The target is a DNA-binding IscR family transcriptional regulator from Demequina lutea: MDALTAPTHRDALRVAALAGDDGVTAGSLSSELKATRAHMLNVLNELETQGFVKGTPAKGRRRPGVGTVYRIQLAKVYAALDELRAWLTGEGEPVSPARETRQTQKGDLS

The starting design is a 77-residue minibinder: SEEEEMEEIAEYMLEILREMEEFLRRLRGDKSKEFKEKIRRFEKLIREAGSRHAMFAILIEITELMYFVIRFAASNS

Predicted complex (target, then binder):
Amino acid sequence: MDALTAPTHRDALRVAALAGDDGVTAGSLSSELKATRAHMLNVLNELETQGFVKGTPAKGRRRPGVGTVYRIQLAKVYAALDELRAWLTGEGEPVSPARETRQTQKGDLS
Amino acid sequence: SEEEEMEEIAEYMLEILREMEEFLRRLRGDKSKEFKEKIRRFEKLIREAGSRHAMFAILIEITELMYFVIRFAASNS
């Protein structure tokens, strides 16, 4: 599931965006969104897997008792938005109506 | 600079809002007025944002509106 389609994941990303370079933790999201730390950690793990946040330290270097700080990855957000924009403007049209144009067009841009 | 980055992000978002408004103009339904009101609210928020971080937060919220517009179109096609 695309994280941008889930309200809780969007809320977490919005808080992460506001935090900027300071980032967020499961604890800070738990306080801000009034949710459990376990739930926020699960949301952050899903966002990290999809590339929307980056955790420091990296996976595999994390130790018990040391919180991971997650920072938003705006490049991923822009890429997702550009996909939606293409759909909205018709540039990513279904194969049927755009197929004739695409078949005759050199340098088709996606 | 932060000011230049904010202007770039703002223009990016305003272009998205213009694209949504153009798309909505081609559709019928009671929801069209509601979507236009949301677009105007986002335009105000973008104009009033005081930092690049606030701009990024607005960008995230615009994705929700885009999904609603797309879903509305699918139900009316």
């Amino acid at each position: 599931m695309d994280a941008l389609t889930a309200p809780t994941h969007r809320d977490a990303l919005r808080v992460a965006a506001l935090a900027g370079d300071d980032g967020v933790t499961a604890g800070s999201l738990s306080s801000e969104l009034k949710a459990t730390r376990a739930h926020m950690l699960n949301v952050l793990n899903e966002l990290e897997t999809q590339g929307f946040v980056k955790g420091t330290p990296a996976k595999g270097r994390r130790r018990p008792g040391v919180g991971t700080v997650y920072r938003i990855q705006l490049a991923k957000v822009y890429a997702a938005l550009d996909e939606l924009r293409a759909w909205l403007t018709g540039e990513g049209e279904p194969v049927s109506p755009a197929r004739e144009t695409r078949q005759t067009q050199k340098g088709d841009l996606s | 600079s932060e000011e230049e980055e904010m202007e770039e992000i703002a223009e990016y978002m305003l272009e998205i809002l213009r694209e949504m408004e153009e798309f909505l103009r081609r559709l019928r339904g009671d929801k069209s007025k509601e979507f236009k009101e949301k677009i105007r609210r986002f335009e105000k928020l973008i104009r009033e944002a005081g930092s690049r971080h606030a701009m990024f937060a607005i960008l995230i919220e615009i994705t929700e509106l885009m999904y609603f517009v797309i879903r509305f179109a699918a139900s009316n096609s």

The site is largely helical. Binder helix 3 lies across target L13, L18, L74, V77, L81 and L84 and forms salt bridges with target R10 and R14. Binder helix 1 meets target Y78, D82, R85, W87 and L88. All structures and changes in binding described here are computed rather than measured. Each step mutates the reference, meaning the best design so far.

Step 1 combines E15D and M20E in helix 1 with I70A in helix 3, and predicted affinity declines. Position 15 remains at the fringe of target R85, but E20 nearly loses the methionine's contact with target L88, and A70 keeps target W87 while losing L84. Binder Y12 also stops packing against target R85. Reduced nonpolar contact is a likely cause, though no single mutation can be blamed. The starting design remains the reference.

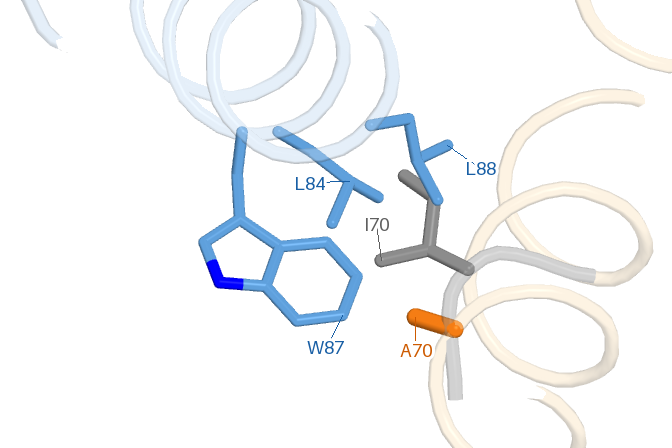
I70A beside target L84, W87 and L88, with the old side chain gray, the new one orange and target residues blue. Only one of the repeated predictions is pictured each time, with dashes for its possible hydrogen bonds; the text counts only contacts that most of the models share.

Step 2 makes E15T, and predicted affinity stays about the same. Glutamate and threonine both only graze target R85, so there seems to be little to lose in this pose. The mutation is not kept.

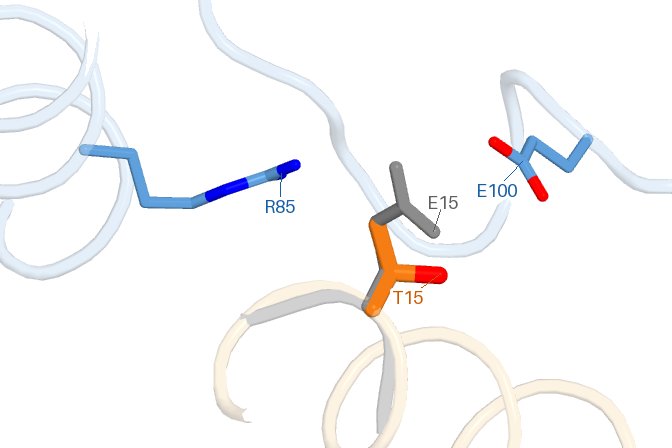
E15T near target R85 and E100, with the old binder overlaid on the new pose.

Step 3 tests Y12R in helix 1, which according to the prediction binds far worse than the reference. The tyrosine rests against target Y78 and R85 and hydrogen bonds to D82. The variant cannot be placed with confidence, so its contacts are unknown, but a flexible, charged side chain is plausibly a poor substitute for the ring. Y12 stays.

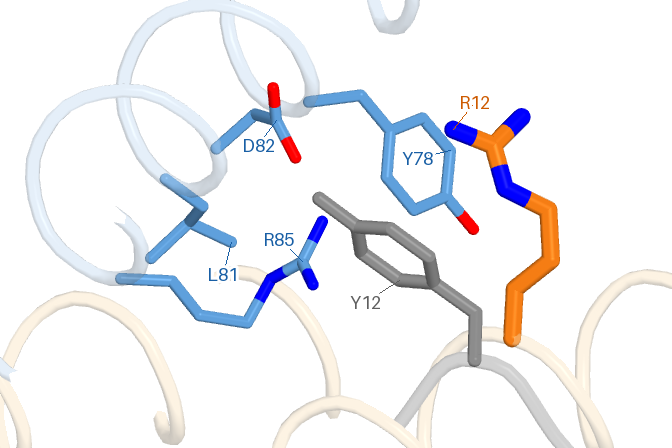
Y12R with target Y78, L81, D82 and R85.

In step 4, H53M is engineered into helix 3 and is predicted to leave binding roughly unchanged. Methionine touches target L18 and G20 just as histidine does, suggesting that either can cover this patch. The reference keeps H53.

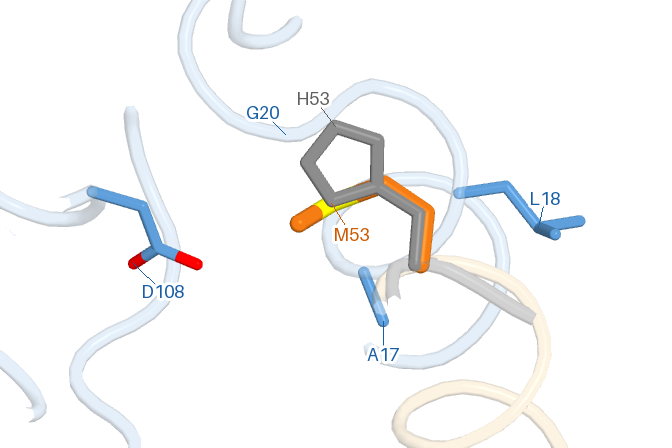
H53M near target A17, L18 and G20, with the old binder overlaid on the new pose.

With F56K installed in helix 3 at step 5, the design is expected to be a far superior binder. Lysine lies against target L74 as phenylalanine did, something its hydrocarbon stem allows. Elsewhere, binder Y12 gains contact with target L81, while binder E61 loses its salt bridge to target R14. The helices may seat more favorably, but these contacts do not readily explain so large a gain. The variant becomes the reference.

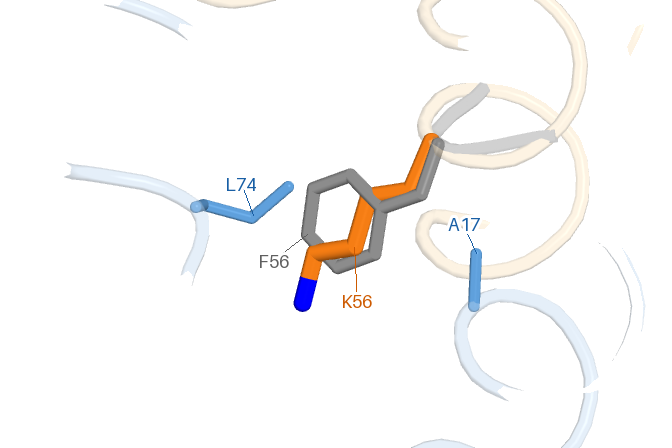
F56K near target A17 and L74, with the old binder overlaid on the new pose.

Step 6 joins Y12F, E19S and K56I, a large downgrade to predicted binding. Lacking a hydroxyl, F12 loses the hydrogen bond to target D82, and it also leaves R85. S19, in helix 1, gives up the salt bridge to target R85 and scarcely reaches T89. I56 adds contact with target A17 and binder E61 recovers its salt bridge, while binder I60 loses target V77. The missing polar bonds of helix 1 may dominate, but the effects cannot be separated. All three mutations are dropped.

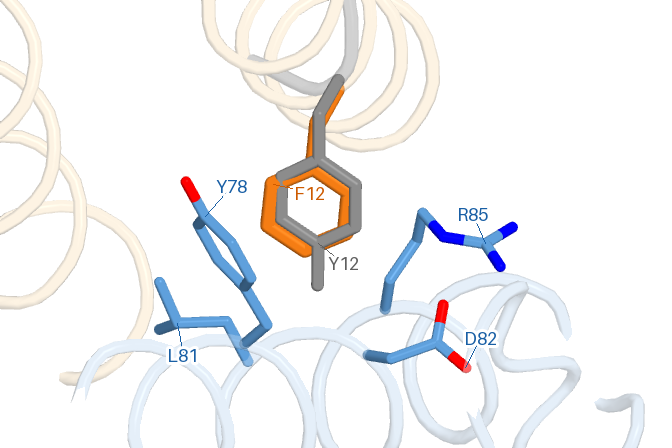
Y12F with target Y78, L81, D82 and R85.

For the E15S variant of step 7, computed affinity declines. In the current reference, unlike the starting design, E15 forms a salt bridge with target R85, and serine replaces it with a hydrogen bond. Having a charge pair to lose may explain why this mutation costs more than E15T did. Binder E61 again pairs with target R14, without rescuing the variant, and E15 is retained.

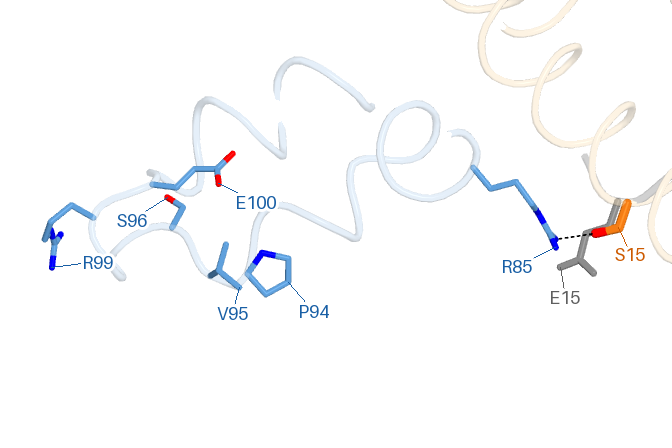
E15S with target R85, R99, E100 and nearby residues.

Step 8 introduces I70D, and predicted affinity goes down sharply. Isoleucine covers target L84 and W87, whereas aspartate retains only W87, and the binder shifts on the target. As with alanine in step 1, a smaller side chain loses L84, and a carboxylate probably adds the cost of shedding water beside a nonpolar surface. I70 stays.

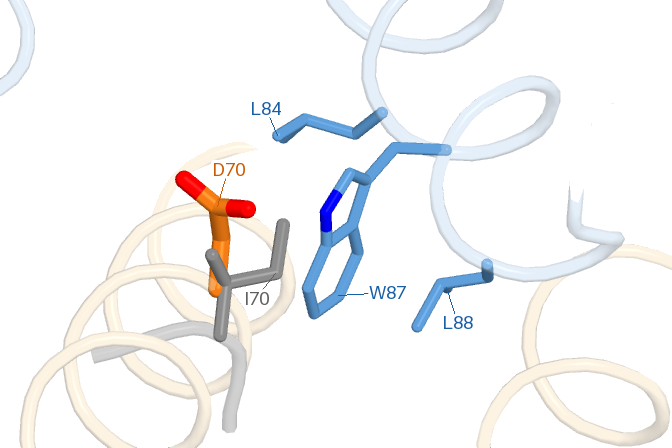
I70D beside target L84, W87 and L88.

Step 9 makes E19R, which is predicted to bind far worse than the reference. Glutamate pairs with target R85 and touches T89, while the arginine variant yields no reliable bound arrangement. The charge reversal presumably turns attraction into repulsion, consistent with the decline when this salt bridge was removed in step 6. E19 is kept.

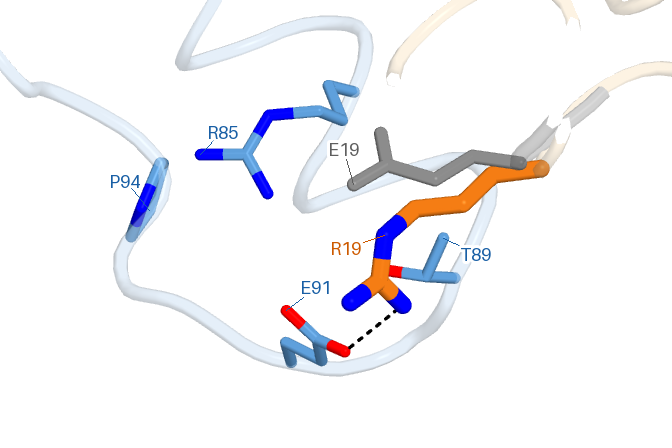
E19R near target R85, T89, E91 and P94.

Engineered into helix 3 in step 10, M66F tightens modelled binding. Methionine contacts target L84 and R85, and phenylalanine keeps both while also reaching L81 and L88. The broad, rigid ring appears to cover this leucine-rich face of the target helix more fully. The new reference carries F56K and M66F.

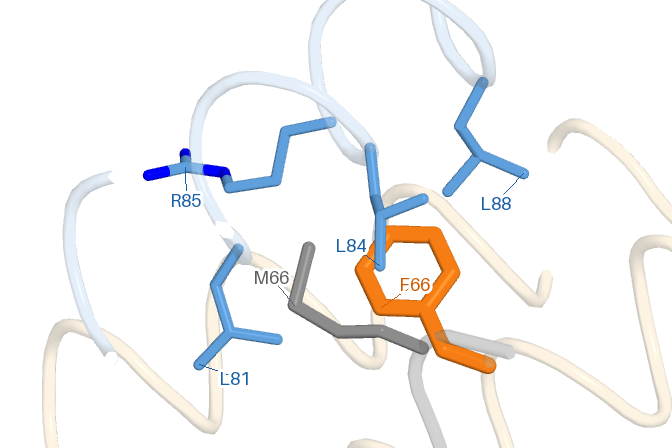
M66F against target L81, L84, R85 and L88.

With I16A installed in helix 1 at step 11, the design is predicted to be a far inferior binder. Both side chains touch target R85, and binder I70 and A73 even gain contacts with target L88 and W87, respectively. The contacts therefore do not explain the loss, although isoleucine's bulk may support the surrounding packing. I16 remains.

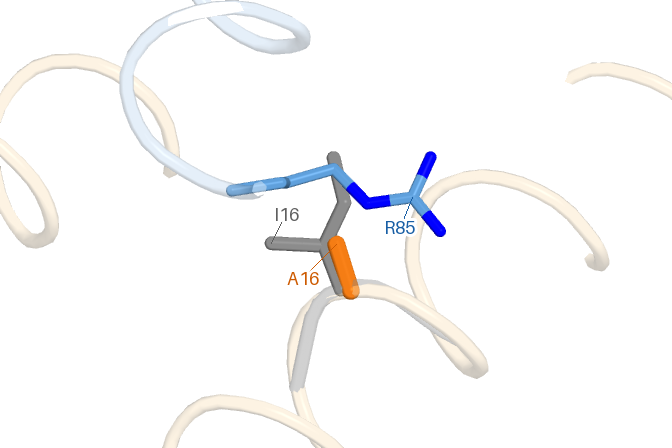
I16A beside target R85, with the old binder overlaid on the new pose.

Step 12, Y12S, is a large downgrade to expected binding. By now the tyrosine lies against target Y78, L81, D82 and R85, with hydrogen bonds to D82 and the backbone of Y78. The serine variant has no dependable pose. Serine offers a hydroxyl, but probably cannot deliver it to those partners without the ring's reach. The reference is unchanged.

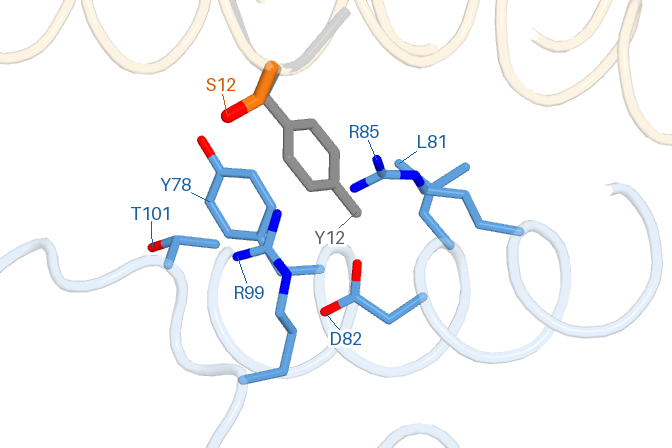
Y12S near target Y78, L81, D82 and R85, with the variant overlaid on the earlier design's pose.

Step 13 combines F23I in helix 1 with I60V and R71Q in helix 3, and computed affinity declines steeply. I23 keeps target L88 but loses W87. V60 holds only target L13, where isoleucine also reached R10, R14, I72 and V77. Position 71 has no lasting target contact in either form. The pose moves, bringing binder E64 and F68 against target T5 and costing binder Y12 and E19 some of their contacts. The smaller side chains at 23 and 60 are plausible causes, though neither is tested alone. None of the mutations is kept.

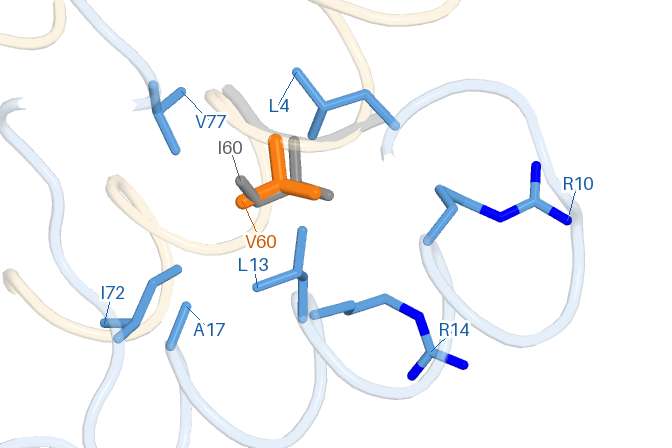
I60V among target R10, L13, R14, I72 and V77.

Step 14 makes F23E, and predicted affinity goes down by a wide margin. Phenylalanine sits against target W87 and L88, while the glutamate variant cannot be positioned reliably. Together with step 13, this suggests that the patch prefers a large nonpolar ring. F23 stays.

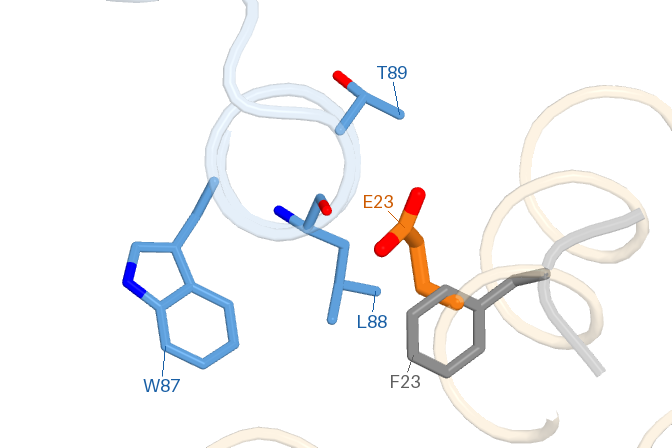
F23E beside target W87, L88 and T89.

Step 15 brings together L27Y, H53N and E61D, and according to the prediction the variant binds better than the reference. Position 27, in a binder loop, makes no persistent target contact before or after. N53 gives up target G20 but stays against L18 and hydrogen bonds to its backbone. D61 forms a salt bridge with target R14, which E61 was only touching. Binder A73 gains target W87, and binder T63 loses target L4. The new polar bonds may account for the gain, but the credit belongs to the set, and all three mutations enter the reference.

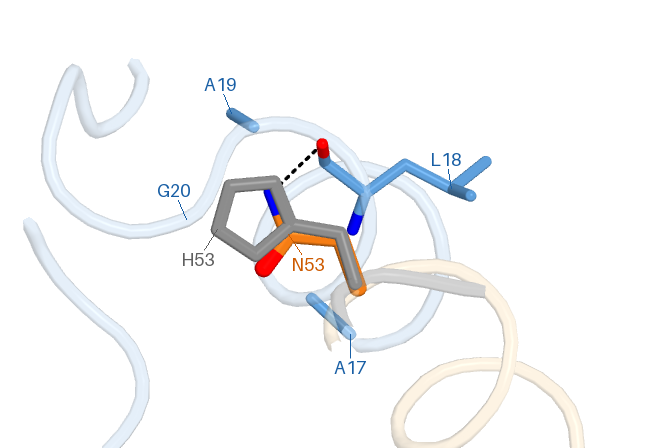
H53N near target A17, L18, A19 and G20, with the old binder overlaid on the new pose.

Engineered into helix 3 in step 16, L59K greatly loosens predicted binding. Leucine nestles among target L74, V77, Y78 and L81, and no trustworthy pose emerges with lysine. Position 59 appears more enclosed than position 56, so a lysine here would probably have to bury its charge. L59 is retained.

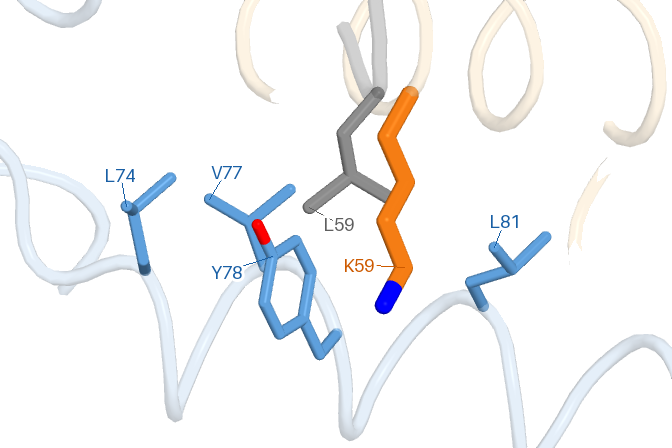
L59K among target L74, V77, Y78 and L81.

The best design overall is that of step 15, carrying L27Y, H53N, F56K, E61D and M66F. Its interface is modelled with confidence, and it is predicted to bind far better than the starting design.

Its sequence is: SEEEEMEEIAEYMLEILREMEEFLRRYRGDKSKEFKEKIRRFEKLIREAGSRNAMKAILIDITELFYFVIRFAASNS

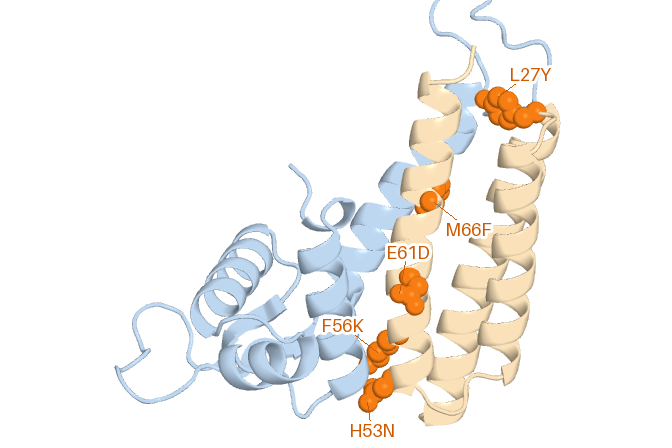
The final complex, with the target pale blue, the binder pale orange and side chains that differ from the start as orange spheres.

Against this target, the predictions favor a substantial nonpolar core. On binder helix 3, L59 fills the patch around target V77 and Y78, I60 reaches from target L13 to V77, F66 spans target L81 to L88, and I70 covers target L84 and W87. On helix 1, they favor tyrosine's combination of ring and hydroxyl at 12, aliphatic bulk at 16 and an aromatic ring at 23.

Around that core, the favored design places acidic residues at 15 and 19 opposite target R85, and has lysine instead of phenylalanine at 56. It also pairs binder D61 and E64 with target R14 and R10, and binder N53 with the backbone of target L18, although these contributions are not isolated. The predictions argue against shrinking the core side chains, replacing Y12, introducing charge at 23, 59 or 70, and removing or reversing the negative charge that pairs with target R85.